Biochemist: The target is 6-carboxy-5,6,7,8-tetrahydropterin synthase from Pseudovibrio: MYSVEISNHIMIAHSLKGEVFGPASQLHGLTAHVHVAIYAEELDENGIVIDIGNALDVLAEILHPFNYKNLDDLPQFRGRNTTVDFLCSYIYQRVCDAAYLHKLGREPGELSKVRVSISENPNARASYEAPLTASEAHE

The starting binder is a nanobody: QLQLVESGGGLVQAGGSMRLSCAASGTISKYIMGWHRQAPGKQRELVAKILNDMPLYDDSVKGRFTISRDNTKNTVYLQMNSLKVEDTAVYYCAAEGPGKKKKEYWGQGTQVTVSS

Predicted structure:
Amino acid sequence: MYSVEISNHIMIAHSLKGEVFGPASQLHGLTAHVHVAIYAEELDENGIVIDIGNALDVLAEILHPFNYKNLDDLPQFRGRNTTVDFLCSYIYQRVCDAAYLHKLGREPGELSKVRVSISENPNARASYEAPLTASEAHE
Amino acid sequence: QLQLVESGGGLVQAGGSMRLSCAASGTISKYIMGWHRQAPGKQRELVAKILNDMPLYDDSVKGRFTISRDNTKNTVYLQMNSLKVEDTAVYYCAAEGPGKKKKEYWGQGTQVTVSS
């Protein structure tokens, strides 16, 4: 399976609810490095998975509302614990939505899956990976 | 048989603002919701559409128009700022099912007239 991976970063603040999080339950800041891999079984007529420029623009658009923000203040996360695990799945869904709006420059049915990974430091990375079919998103 | 009803159109001076609403007869959460417009003598064109909270705008309206949705009220909005005479058209709300079986539903339209 072919893939294209792109990345960007955000600077955020948040607090995580739950005793299990210890000091992370206090408001704190982090730089999150976000990686998005988009997969296809076959290359397109130009010999690529997708246009990297389009993919970078989509990721920047997805991340823009969070950058330099306290996530605790964002209404789209109200009632949600903004773990890096959750953020992976949220960003994954936004990439799928962009594909179905034809913002990636290739039909979503020609793409096989998306993997979103987030790291705060070099020692650990959380990820979410699922098929791009989005048919699951509109069930 | 999803029914869509637009409201909020009317007369506005260039540079002004207007908000259109589209009330749906049923749940809209799974649809791509959108606004199209048709000016006199022209073909209907996409203005904006939204899937969940991901929008897509035509280049002619980027930075001036904002699409949003409220799934609890089954309503879609189009906030139009910095209006130009060229924005004069009948504006139509649309709902499109995602995936291969694309069912489309259209409203009756609401007139927006921008005077110089």

How does it sit on the target?

Structural biologist: The structures are computed rather than measured, as is every verdict on whether a mutation helps, harms or preserves binding. Numbering runs sequentially along each chain, without an antibody scheme.

The nanobody lays its CDR2 loop against a mostly helical patch. Its Met54 rests among target Ile62, Arg94, Asp97, Ala98, Leu101 and Lys103, while its Ile32, Lys49 and Leu51 gather around that same leucine. Binder Asn52 and Asp53 add polar contacts, and Pro55 and Leu56 meet target Lys103.

Biochemist: What happens with asparagine in place of Asp53 and valine in place of Met54?

Structural biologist: That candidate is predicted to bind far more weakly. In the parent sequence, Asp53 hydrogen-bonds to target Tyr90 and forms a salt bridge with target Arg94. Asparagine lacks the charge, and valine probably cannot match methionine's reach. No reliable pose emerges, so both explanations are inferences.

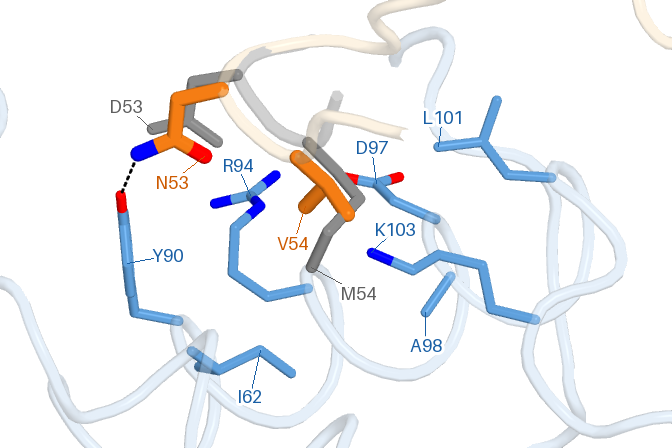
Asparagine in place of Asp53 and valine in place of Met54 near target Ile62, Tyr90 and Arg94, with old side chains gray, new ones orange and target residues blue. In every panel, a dashed line is a polar contact in that particular model; the text follows the consensus of the predictions, so the two can differ.

Biochemist: And glutamate in place of Lys49, with aspartate in place of Met54?

Structural biologist: The calculation strongly disfavors the pair. Both original residues lie against target Leu101, and their replacements cannot be placed with confidence. Two carboxylates may be costly beside hydrophobic side chains and the target's negative Asp97.

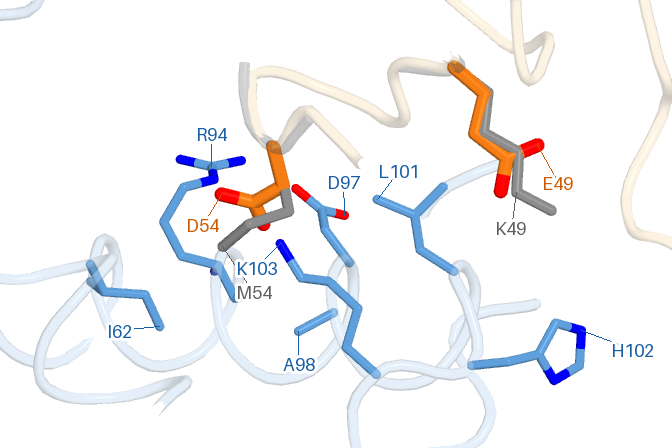
Glutamate in place of Lys49 and aspartate in place of Met54, overlaid on the parent's pose near target Ile62, Asp97 and Leu101.

Biochemist: How about glutamate in place of Leu56?

Structural biologist: It is predicted to weaken binding. Leucine leans on target Lys103. Glutamate keeps that contact and adds a salt bridge, while binder Met54 gains contact with target Glu61. These gains don't explain the result, though an exposed ion pair often repays little of the cost of shedding water.

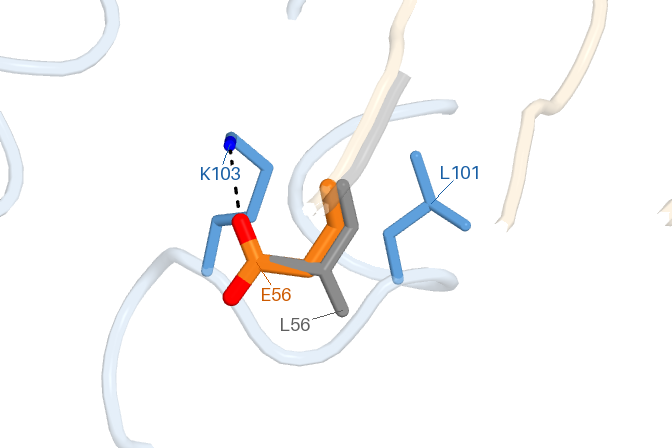
Glutamate in place of Leu56, beside target Leu101 and Lys103.

Biochemist: What about histidine in place of Leu51 and aspartate in place of Asn52?

Structural biologist: This candidate is predicted to bind much worse, and it has no dependable pose. Leu51 normally covers target Asp97 and Leu101, and Asn52 hydrogen-bonds to that aspartate. The mutations plausibly spoil a nonpolar contact and set one negative charge against another.

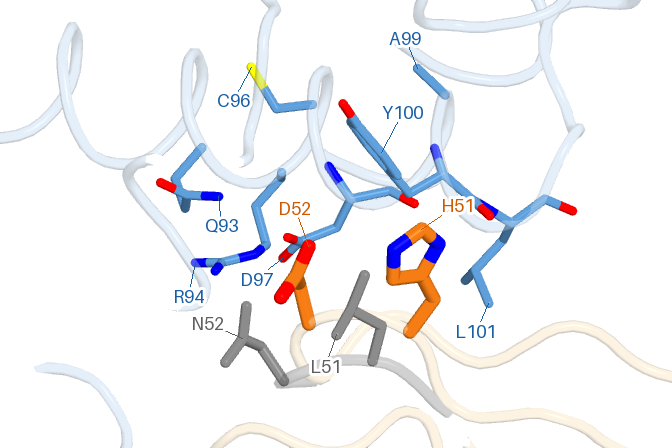
Histidine in place of Leu51 and aspartate in place of Asn52, overlaid on the parent's pose near target Asp97, Tyr100 and Leu101.

Biochemist: Suppose we have glycine in place of Asp53 and, in CDR3, alanine in place of Pro98.

Structural biologist: Predicted binding is about the same, so the parent sequence stays. Glycine gives up the bonds to target Tyr90 and Arg94, but also removes a negative charge near target Asp97. Alanine touches target Tyr100, whereas proline has no steady partner. Losses and gains may cancel.

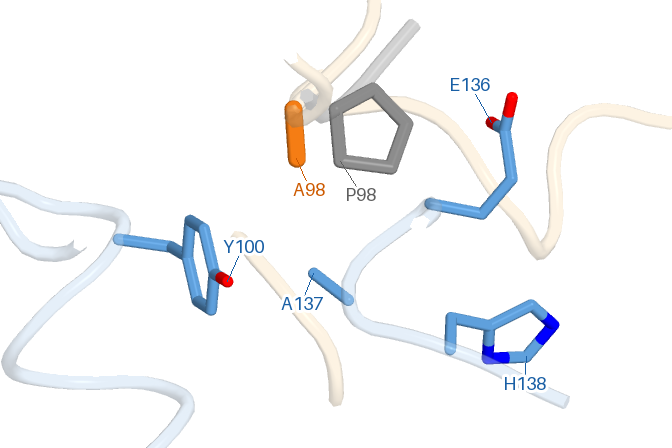
Alanine in place of Pro98, with target Tyr100, Glu136, Ala137 and His138.

Biochemist: How does glutamine in place of Asn52 fare with phenylalanine in place of Asp53?

Structural biologist: Together they are predicted to diminish binding. Both new residues make backbone hydrogen bonds with target Asp97, and the ring lies against target Gln93, Arg94 and Asp97. But the salt bridge is gone, and the pose shifts, taking binder Met54 off target Ala98, Leu101 and Lys103. The new contacts apparently fail to compensate.

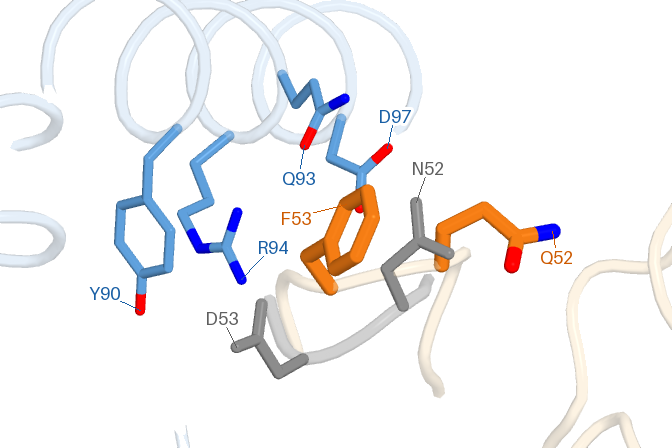
Glutamine in place of Asn52 and phenylalanine in place of Asp53, with target Tyr90, Gln93, Arg94 and Asp97.

Biochemist: And methionine in place of Leu51, with tyrosine in place of Asn52?

Structural biologist: That is predicted to weaken binding greatly. The original pair fits against target Asp97 and Leu101, while the candidate finds no convincing pose. Tyrosine may be too bulky here, though its effect cannot be separated from methionine's.

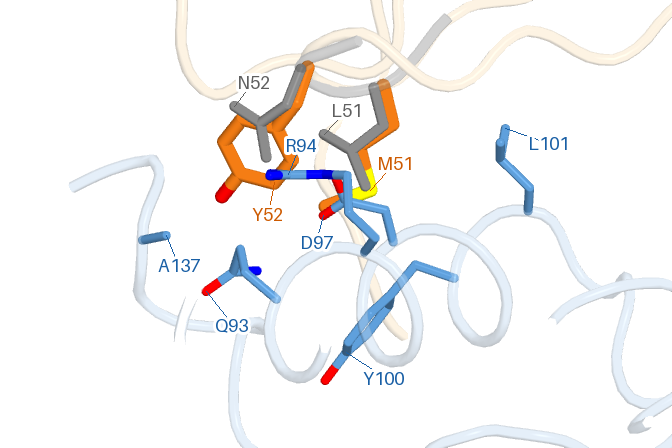
Methionine in place of Leu51 and tyrosine in place of Asn52, near target Arg94, Asp97, Tyr100 and Leu101.

Biochemist: What does glycine in place of Asn52 do?

Structural biologist: It is predicted to strengthen binding, and this candidate becomes the parent sequence. Glycine only grazes target Asp97, losing the hydrogen bond, and binder Met54 loses contact with target Ala98 and Leu101. The contacts therefore don't account for the gain. Perhaps glycine lets the loop turn with less strain.

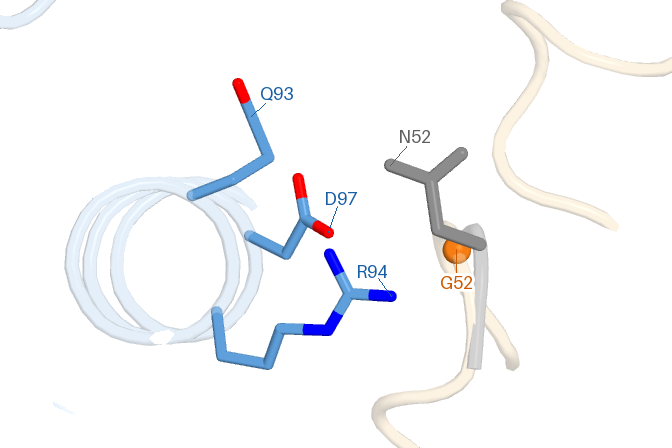
Glycine in place of Asn52, beside target Gln93, Arg94 and Asp97.

Biochemist: What about leucine in place of Tyr105, in CDR3?

Structural biologist: Predicted binding is essentially unchanged, and the mutation is not kept. Neither side chain holds a steady contact with the target, although the pose shifts and binder Pro98 leaves target Ala134.

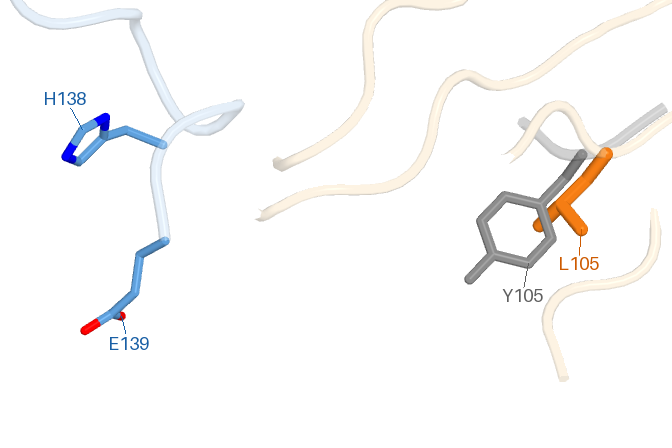
Leucine in place of Tyr105, with target His138 and Glu139.

Biochemist: Take arginine in place of Met54, with tyrosine in place of the binder's own Lys103.

Structural biologist: The calculation disfavors that candidate. Methionine's contacts with target Ile62, Arg94, Asp97 and Lys103 give way to a different pose. There, arginine touches target Gln93 and pairs with target Asp97, but sits close to the positive charge of target Arg94. Binder position 103, in CDR3, has no lasting contact either way, so losing methionine is the likelier cause.

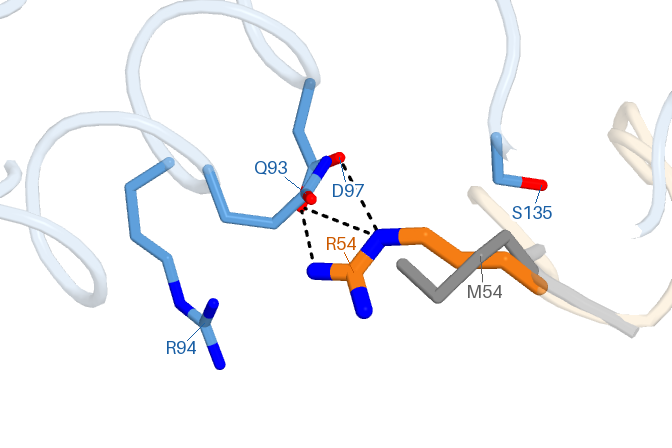
Arginine in place of Met54, with the parent overlaid on the new pose near target Gln93, Arg94 and Asp97.

Biochemist: And glycine in place of Leu56, with methionine in place of Tyr105?

Structural biologist: These are predicted to diminish binding sharply. Where leucine rests on target Lys103, glycine merely brushes it and Leu101. Binder Met54 regains target Ala98 and Leu101 but loses Arg94. Position 105 still has no steady partner and tolerates leucine, which suggests that the missing side chain at 56 matters more.

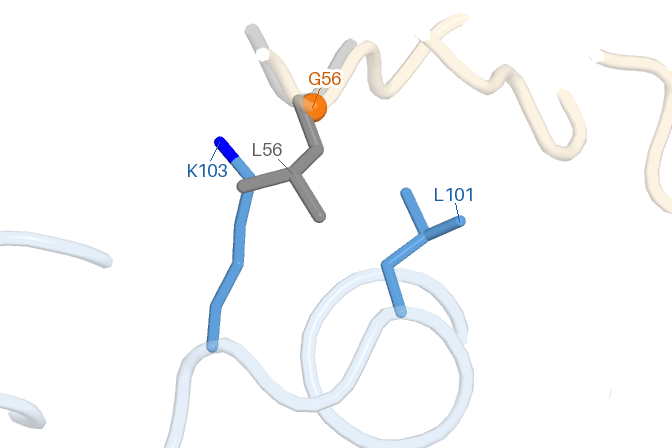
Glycine in place of Leu56, beside target Leu101 and Lys103.

Biochemist: What comes of threonine in place of Pro55 and arginine in place of Gly99?

Structural biologist: The candidate is predicted to bind more tightly, and both mutations enter the parent sequence. Threonine preserves the backbone hydrogen bond to target Lys103. In CDR3, glycine hardly reaches target Ala134, whereas arginine hydrogen-bonds to the backbone of target Glu139. Meanwhile, binder Asp53 loses its bond to target Tyr90, and Met54 leaves target Lys103. A long, positive side chain plausibly suits the target's acidic tail, but neither mutation can be credited alone.

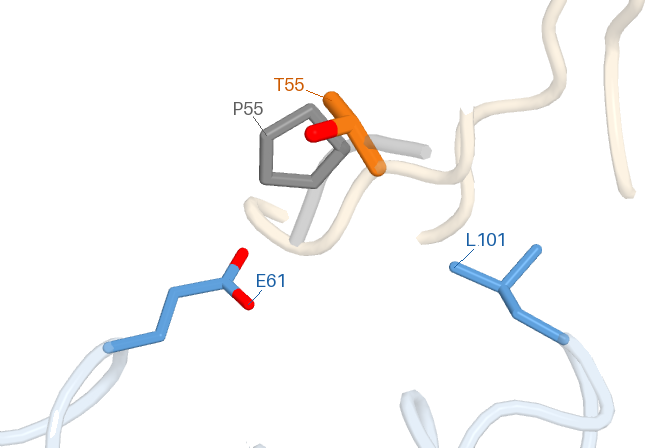
Threonine in place of Pro55, with target Glu61 and Leu101.

Biochemist: How about alanine in place of Leu56 and aspartate in place of Gly97?

Structural biologist: This pair is predicted to boost binding, and both are carried forward. In the current parent, Leu56 only skims target Leu101 and Lys103, while alanine settles against the lysine. Binder position 97, in CDR3, has no steady contact before or after, but Arg99 gains a hydrogen bond to the backbone of target Ala134. The methyl group may fit more closely, or the aspartate may reshape CDR3.

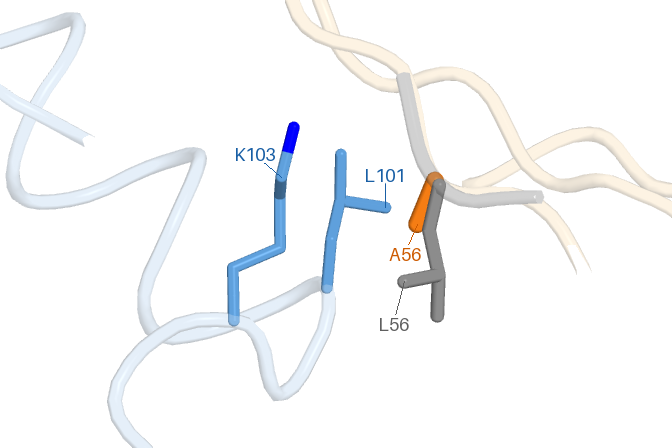
Alanine in place of Leu56, beside target Leu101 and Lys103.

Biochemist: And arginine in place of Lys30, in CDR1, with histidine in place of Gly52?

Structural biologist: That candidate is predicted to bind worse. Either residue at 30 scarcely meets target Glu136. Histidine turns glycine's glancing contacts with target Asp97 and Ser135 into firm ones, including a hydrogen bond to the aspartate. However, binder Asp53 now sits near that negative charge, Leu51 loses target Tyr100 as Ile32 gains it, and Met54 loses target Glu61. Filling position 52 may disturb its neighbors.

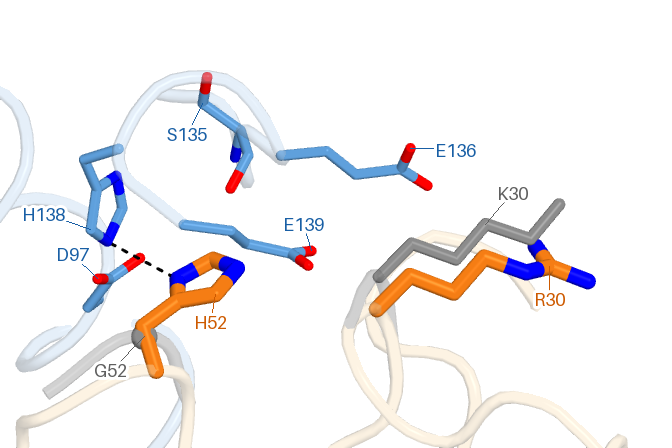
Arginine in place of Lys30 and histidine in place of Gly52, with target Asp97, Ser135 and Glu136.

Biochemist: What about aspartate in place of Leu51 and leucine in place of Asp53?

Structural biologist: The pair is heavily disfavored by the calculation, with no trustworthy pose. In the parent sequence, Leu51 lies against target Asp97, Tyr100 and Leu101, and Asp53 pairs with target Arg94. The swap probably mismatches both sites, putting an acid near an acid and leaving the arginine without its partner.

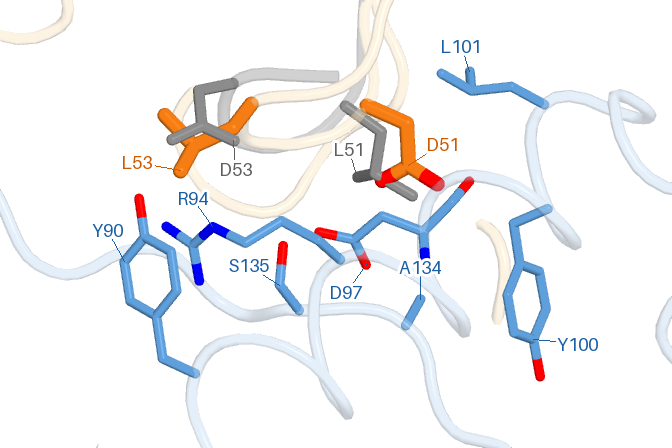
Aspartate in place of Leu51 and leucine in place of Asp53, overlaid on the parent's pose near target Arg94, Asp97, Tyr100 and Leu101.

Biochemist: Which design comes out best overall?

Structural biologist: The one carrying Gly52, Thr55, Ala56, Asp97 and Arg99. It is predicted to bind far better than the starting design, with a confidently modelled interface: QLQLVESGGGLVQAGGSMRLSCAASGTISKYIMGWHRQAPGKQRELVAKILGDMTAYDDSVKGRFTISRDNTKNTVYLQMNSLKVEDTAVYYCAAEDPRKKKKEYWGQGTQVTVSS

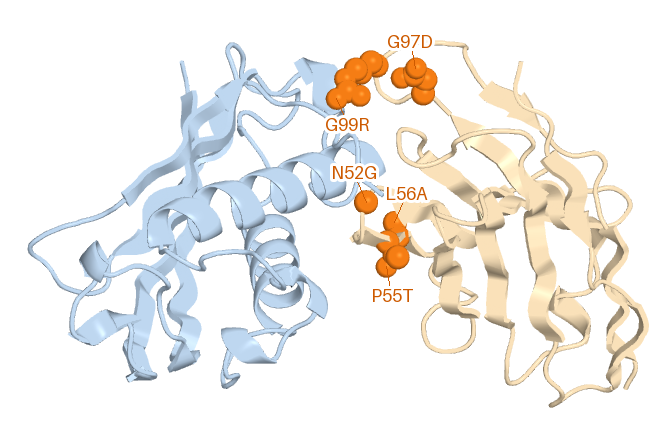
The whole final complex, with the target pale blue, the binder pale orange and side chains that differ from the start as orange spheres.

Biochemist: So what does this target want from a binder?

Structural biologist: The predictions favor an interface carried by CDR2, with nonpolar side chains at 51 and 54. Leu51 covers target Asp97, Tyr100 and Leu101, with Lys49 also against that leucine, and the flexible Met54 spans target Glu61, Ile62, Arg94 and Asp97. Asp53 pairs with target Arg94, although one candidate drops that bridge without net cost.

Glycine is favored at 52, the only gain traced to a single mutation. Position 55 bonds through its backbone to target Lys103, and 56 seems to suit a small nonpolar side chain. In CDR3, Pro98 rests on target Tyr100 and Ala134, while Arg99 bonds to the backbone of target Ala134 and forms a salt bridge with target Glu136.

The predictions argue against polar residues at 51, charged or short ones at 54, bulk at 52, and glycine or glutamate at 56, though most of that evidence comes from paired mutations. An added hydrogen bond or salt bridge does not by itself mean better predicted binding on this surface.